# Nanobody substitutions against an archaeal metal-dependent transcriptional regulator

One glutamate stood out at this site on an archaeal metal-dependent transcriptional regulator. It lay near the end of a helix, where three consecutive residues of the starting nanobody met it through backbone hydrogen bonds.

Target sequence: MTNPEKLHVEQKHKISTEMYLKIIFLLKEETGEDPKPVDVVKELGISKGSVSEMLKKLVDEGYIQYESYGKITLTDKGLEHAKNVVRKYLVIKHFLKDILKISPETVHDEACNLEHAFSDESIAKLNILLKLMEKGL

Starting nanobody: QVQLQESGGGLVQPGGSLRLSCAASGSDLIFVNRGWYRQAPGKQREPVAISKADGTTEYAEPVKGRFTISRDNAQNKVYLQMNSLKPEDTAVYYCWLRGIYLGRESWGQGTQVTVSS

Folding the sequences together gives this model.
Amino acid sequence: MTNPEKLHVEQKHKISTEMYLKIIFLLKEETGEDPKPVDVVKELGISKGSVSEMLKKLVDEGYIQYESYGKITLTDKGLEHAKNVVRKYLVIKHFLKDILKISPETVHDEACNLEHAFSDESIAKLNILLKLMEKGL
Amino acid sequence: QVQLQESGGGLVQPGGSLRLSCAASGSDLIFVNRGWYRQAPGKQREPVAISKADGTTEYAEPVKGRFTISRDNAQNKVYLQMNSLKPEDTAVYYCWLRGIYLGRESWGQGTQVTVSS
Repeated sequence: MTNPEKLHVEQKHKISTEMYLKIIFLLKEETGEDPKPVDVVKELGISKGSVSEMLKKLVDEGYIQYESYGKITLTDKGLEHAKNVVRKYLVIKHFLKDILKISPETVHDEACNLEHAFSDESIAKLNILLKLMEKGL
Repeated sequence: QVQLQESGGGLVQPGGSLRLSCAASGSDLIFVNRGWYRQAPGKQREPVAISKADGTTEYAEPVKGRFTISRDNAQNKVYLQMNSLKPEDTAVYYCWLRGIYLGRESWGQGTQVTVSS
């Protein structure tokens, strides 16, 4: 029997992993510079200690490299994972905004929450459905 | 820092066609909004066509049915096919890019499009 408390902790770690990798990727893409831990602290609004601890876990898990003077780089594994999270976000945002007509002030936050819940298969099928709906089906 | 370079502007007669191209350099820009704005003499810069990161497109009402935006992510380019051009389309056309997270904008230098007989 799976312990519900262990499932919750594992899901929380998955969500934290995806959130960190997404932020690191998007900061690099938009600024052109690898972010530092202080940039992650600022974006997530949590303690320096929590960020430092999570970054160590991400290094151990092979998602990032953490340089001696504080720059964070994504490994190939980390980059692929971050891109997948952003892709899920965009598919879900399109669905909420353009199909369900959810109000603009809610769409971003809801898509950010849902991006962690959808599997790759679910996103792929949702995207197919979205394309069919654009054709008027 | 993202750099944008437009090409394809020029002088064309009413009813003619032009295809604008915009190359982006500096980094791989996968999840960004891309598009075209224009500015006629004495007027404010206005959106013309936007290709959003989510795959949807938006057009200003005066250009719907005449202009088509497309993008080539492999070559990091965006295009604006302009058909059935009118004198009121005369403007400097600017390539535009905006990130989906920080909302940072990048602009090209602009290319002149003149529609005149």

All structures and binding changes came from computational prediction and scoring, not laboratory measurement. Residues were numbered sequentially along each chain, rather than by an antibody scheme.

That glutamate was target E30, and its partners were I100, Y101 and L102 in the binder's CDR3 loop. Together they also covered target I23, L26, L27 and L90. In CDR1, binder I30 and F31 made backbone hydrogen bonds to target E29, while CDR2 rested against target L90 and H94. Each variant was built from the best design so far, called the reference, and compared with it.

## R104N

The CDR3 substitution R104N was predicted to boost binding and entered the reference. The arginine had only grazed target E30 and T31, and the asparagine only grazed E30. A long, charged side chain became a short, neutral one, but these marginal contacts did not explain the gain.

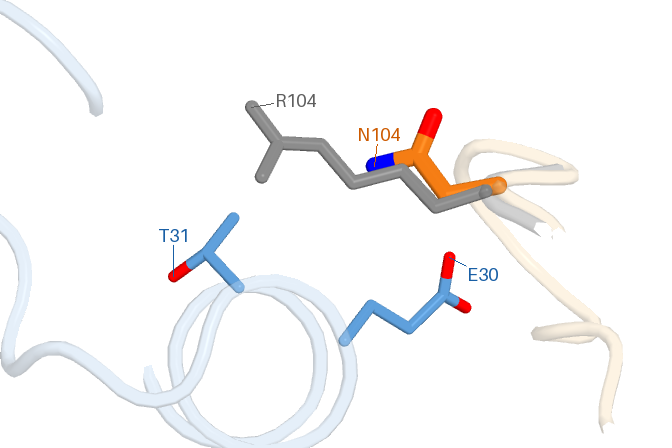
R104N beside target E30 and T31, with the old side chain in gray, the new one in orange and target residues in blue. Dashes in these pictures mark polar contacts in a single prediction; the description keeps to bonds found in a majority of the models.

## L102P

L102P, in CDR3, was far inferior by the score and was discarded. The leucine had lain against target L27 and E30, with a backbone hydrogen bond to E30, whereas the variant could not be placed reliably. Proline lacks an amide hydrogen and restricts the backbone, so it may have disrupted both the bonding and the shape of the loop.

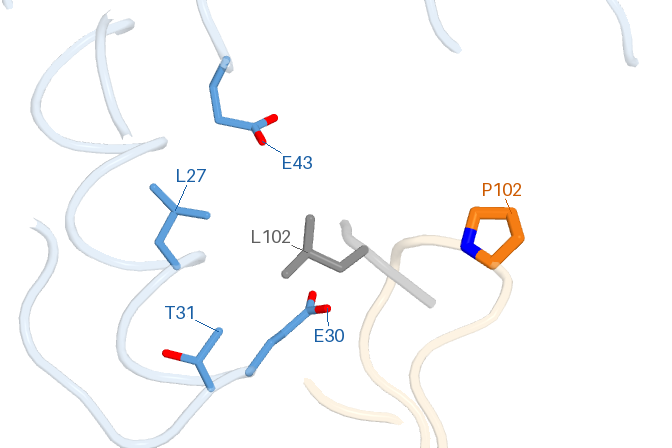
L102P laid onto the earlier design's pose, with target L27, E30, T31 and E43.

## D54E

In CDR2, D54E left predicted binding about the same, so the reference kept its aspartate. Both acids leaned on target H94, and the longer glutamate also reached target L90. The negative charge remained near target D98, presumably leaving any repulsion unrelieved.

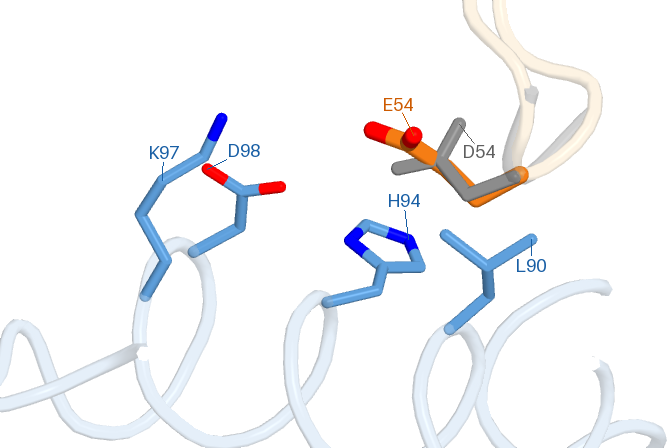
D54E with target L90, H94, K97 and D98.

## G99N

G99N was expected to hurt greatly and was not kept. This CDR3 glycine had scarcely touched target E30, yet with asparagine no dependable binding arrangement emerged. Glycine fits tight spaces and adopts unusual backbone angles, and either property could have helped position the binder residues that followed it.

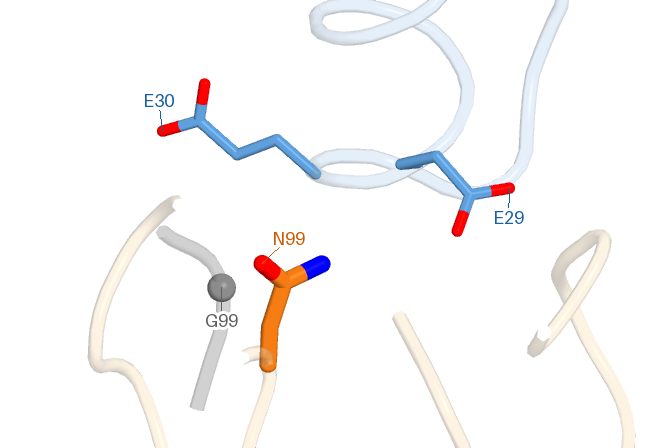
G99N near target E29 and E30.

## G26Q

The CDR1 substitution G26Q was roughly neutral by the score, and the reference stood. The glycine had brushed target G32, while the glutamine formed hydrogen bonds to the backbone of target K28 and E29. Those bonds may only have repaid the cost of displacing water and ordering a flexible side chain.

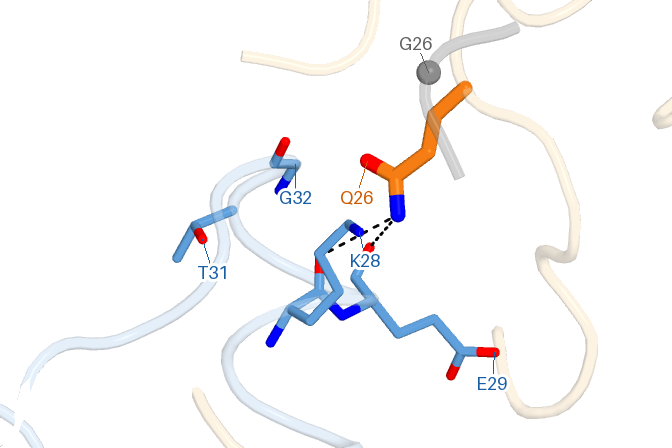
G26Q with target K28, E29, T31 and G32.

## L102R

L102R was predicted to diminish binding and was set aside. The arginine kept the backbone hydrogen bond to target E30 and added a salt bridge to target E43, but lost leucine's close fit against target L27 and E30. The charge pair apparently did not make up for that packing.

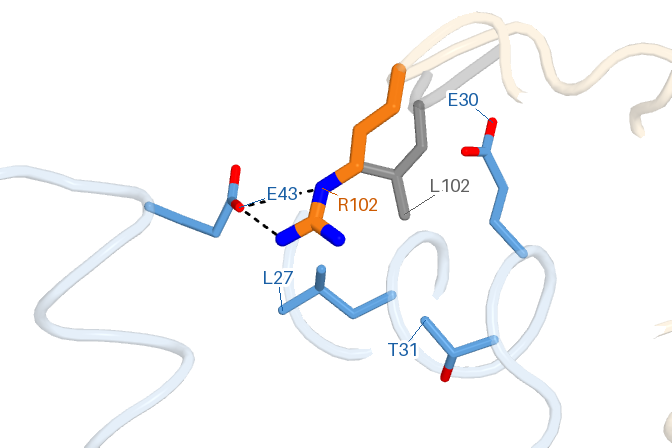
L102R with target L27, E30, T31 and E43.

## Y101N

A large loss of binding was predicted for Y101N in CDR3, so the tyrosine stayed. It had contacted target I23, L26, L27 and E43, with a hydrogen bond to E43. The asparagine retained only the L26 contact and the backbone bond to target E30. Elsewhere, binder L102 gained contact with target E43, and binder I30 lost its packing against target K83. A small polar group was probably a poor cover for this hydrophobic patch.

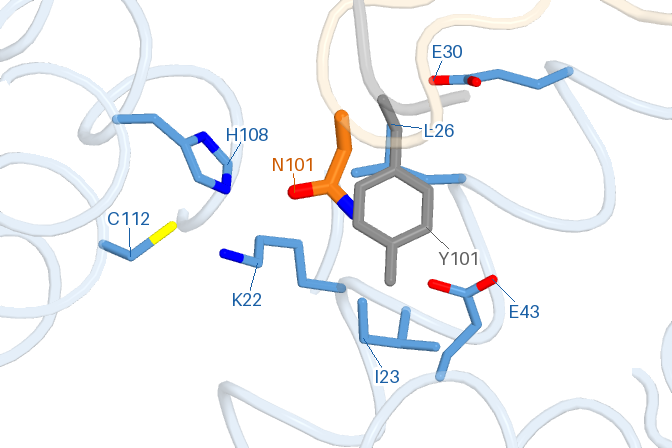
Y101N among target residues including I23, L26, E30 and E43.

## F31W and Y101R

Combining F31W in CDR1 with Y101R in CDR3 was expected to hurt severely, and neither was carried forward. Binder F31 had nestled among target F25, K83, V86, R87 and L90, while binder Y101 had covered the patch around target L26. The variant had no trustworthy placement. Extra bulk at one position or charge at the other could have been responsible, and this variant alone could not distinguish them.

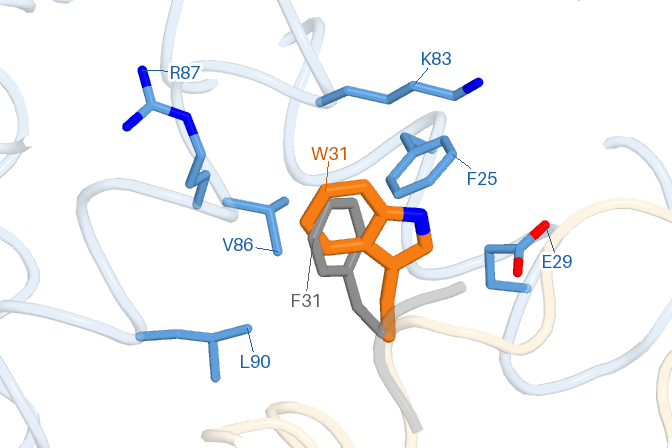
F31W from the paired substitution, with target F25, E29, K83, V86, R87 and L90.

## F31V

F31V was much inferior by the score and was rejected. Phenylalanine had supplied both a backbone hydrogen bond to target E29 and a ring between target F25 and the helix bearing V86 and L90. With valine, the modelled complex became uncertain. Hydrophobic character alone seemed insufficient, perhaps because the short, branched side chain could not fill the same space.

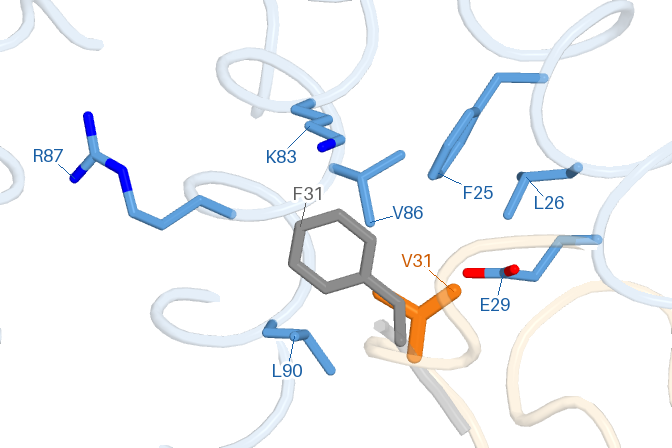
F31V with target residues including F25, K83, V86 and L90.

## I30W and G103K

Together, I30W in CDR1 and G103K in CDR3 were expected to help, and both joined the reference. The tryptophan preserved isoleucine's contact with target K83 and backbone bond to target E29, and also reached target F25. The lysine, like the glycine before it, hardly touched target E30. Binder F31 meanwhile lost contact with target R87. Added aromatic packing was a plausible source of the gain, but neither substitution was tested alone.

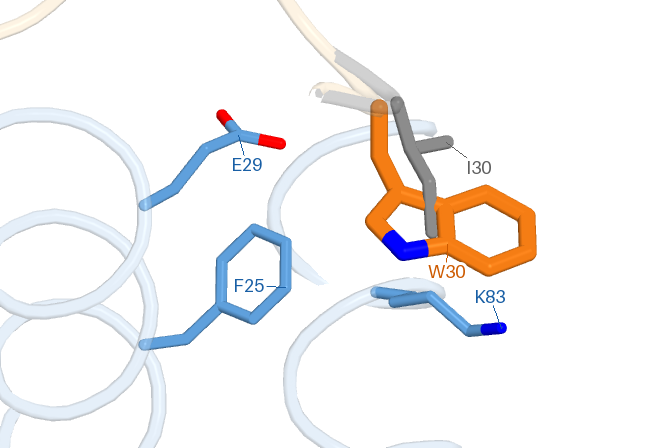
I30W with target F25, E29 and K83.

## G99Q

G99Q was predicted to diminish binding sharply, leaving the reference unchanged. Where glycine had skimmed target E30, glutamine gave no reliable complex. Its longer, more flexible amide side chain failed as asparagine had, suggesting that reach was not the problem.

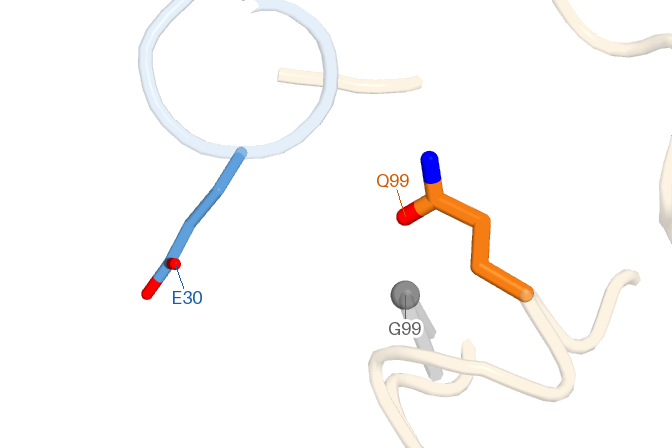
G99Q beside target E30.

## G99D

The G99D variant was far inferior by the score and was dropped. Its position on the target was uncertain. Aspartate might have repelled target E30, glycine's faint contact, but two neutral replacements had also failed. A need for glycine's small size or backbone freedom better fitted all three results.

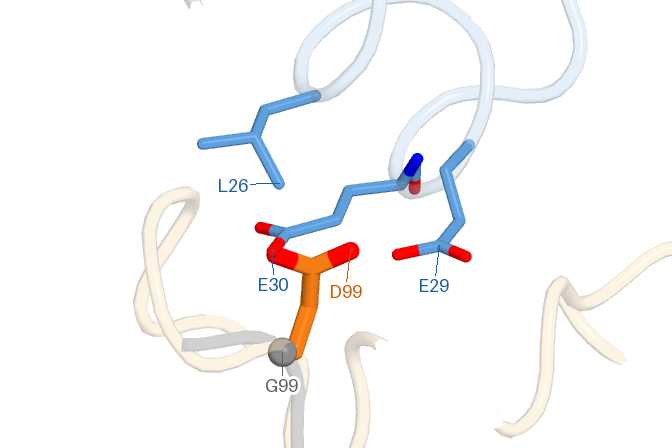
G99D laid onto the earlier design's pose, with target L26, E29 and E30.

## A53S

A53S, in CDR2, was expected to hurt and was not adopted. Alanine had sat snugly against target L90, which serine only brushed. Binder T56 also lost contact with target H94, although binder V32 gained one with target E29. The polar hydroxyl probably suited the leucine surface less well than a plain methyl group.

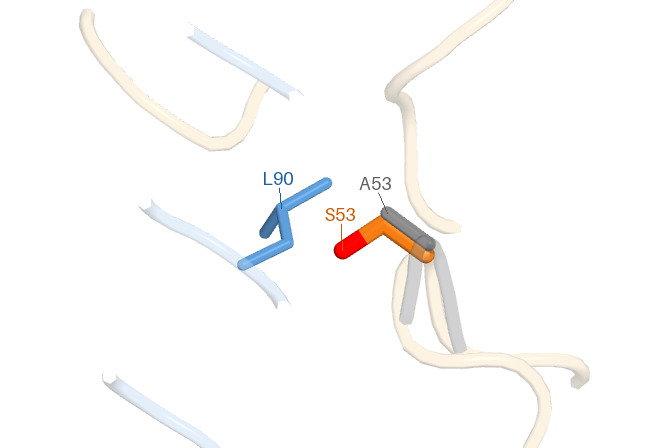
A53S beside target L90.

## F31W

On its own, F31W was predicted to diminish binding greatly, so phenylalanine remained. Its contacts with target F25, K83, V86 and L90 gave way to an unreliable placement. Since both smaller valine and larger tryptophan had failed, this pocket appeared selective for size and shape. F31W could also have accounted for the earlier paired loss, leaving the effect of Y101R unknown.

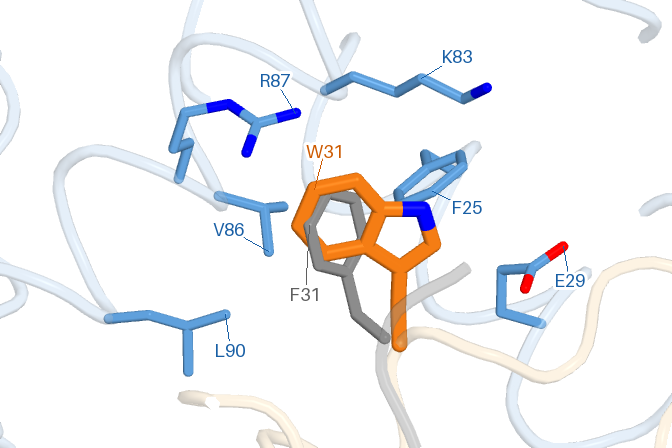
F31W with target F25, E29, K83, V86, R87 and L90.

## Y101L

Y101L was superior by the score and became part of the reference. Leucine kept the contacts with target I23, L26 and L27 and the backbone bond to target E30, while giving up tyrosine's packing and hydrogen bond with target E43. Binder V32 also gained contact with target E29. Read alongside Y101N, this suggested that hydrophobic coverage mattered here, while the ring and hydroxyl were dispensable.

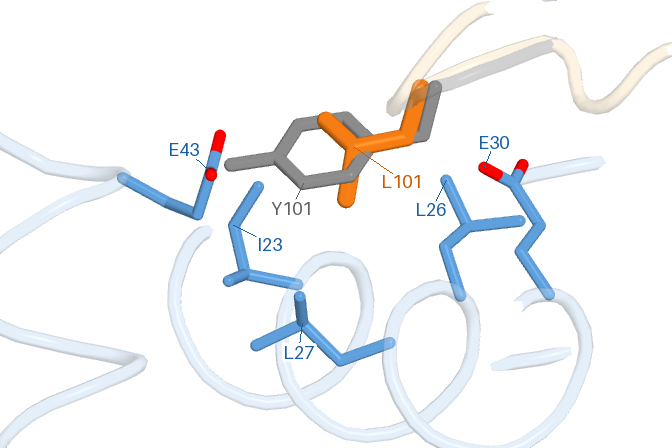
Y101L with target I23, L26, L27, E30 and E43.

## S27Y and L102H

Pairing S27Y in CDR1 with L102H in CDR3 was expected to hurt badly, and both were discarded. The tyrosine kept serine's hydrogen bond to the backbone of target E29, added one to that of E30, and lay against target E29, T31 and G32. The histidine lost leucine's contact with target L27 and its backbone bond to target E30, which it now only grazed.

Neighboring contacts shifted too. Binder L101 traded packing on target L27 for E30, binder I100 reached target Y89, and binder V32 left target E29. Binder K103 gained a backbone bond to target E30 and no longer sat near target K93. Uncovering L27 may have outweighed the additions, consistent with L102R, but neither substitution was isolated.

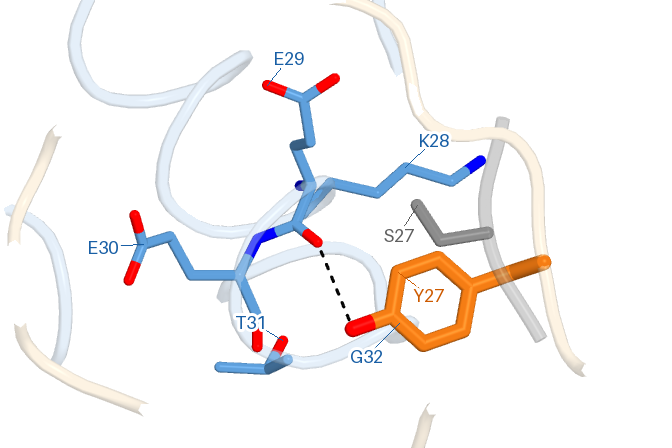
S27Y with target K28, E29, E30, T31 and G32.

## R104N, I30W, G103K and Y101L together

The best design overall carried these four substitutions. It was far superior to the starting nanobody by the score, and its interface was predicted with confidence.

Final nanobody: QVQLQESGGGLVQPGGSLRLSCAASGSDLWFVNRGWYRQAPGKQREPVAISKADGTTEYAEPVKGRFTISRDNAQNKVYLQMNSLKPEDTAVYYCWLRGILLKNESWGQGTQVTVSS

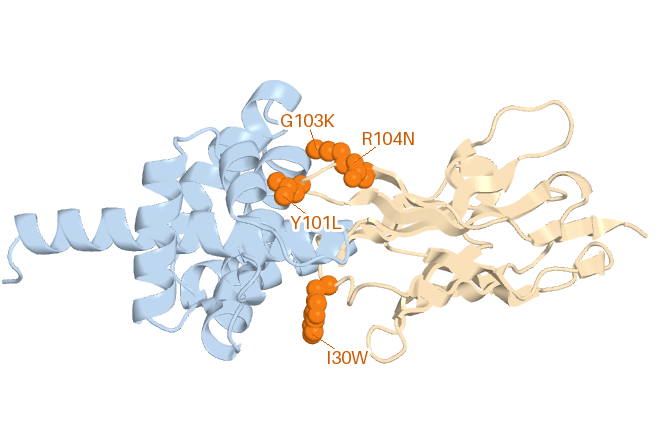
The whole final complex, with the target in pale blue, the binder in pale orange and the side chains that differed from the start as orange spheres.

## What the predictions favored

The predictions favored backbone hydrogen bonds to target E29 and E30, surrounded by well-fitted hydrophobic side chains. In the binder's CDR3, that meant glycine at 99, followed by I100 against target L26 and L90, and leucines at 101 and 102 over the target's I23, L26 and L27 patch. In CDR1, it meant phenylalanine at 31, and in CDR2, alanine at 53 against target L90. Asparagine was preferred to arginine at binder 104, while tryptophan at 30 and lysine at 103 were supported only as a pair.

The changes to avoid in the binder were a side chain at 99, a smaller or larger residue at 31, proline at 102, and polar replacements at 53, 101 or 102. Extra hydrogen bonds or a salt bridge brought no predicted gain in the variants that added them, and were a poor trade where hydrophobic packing was lost.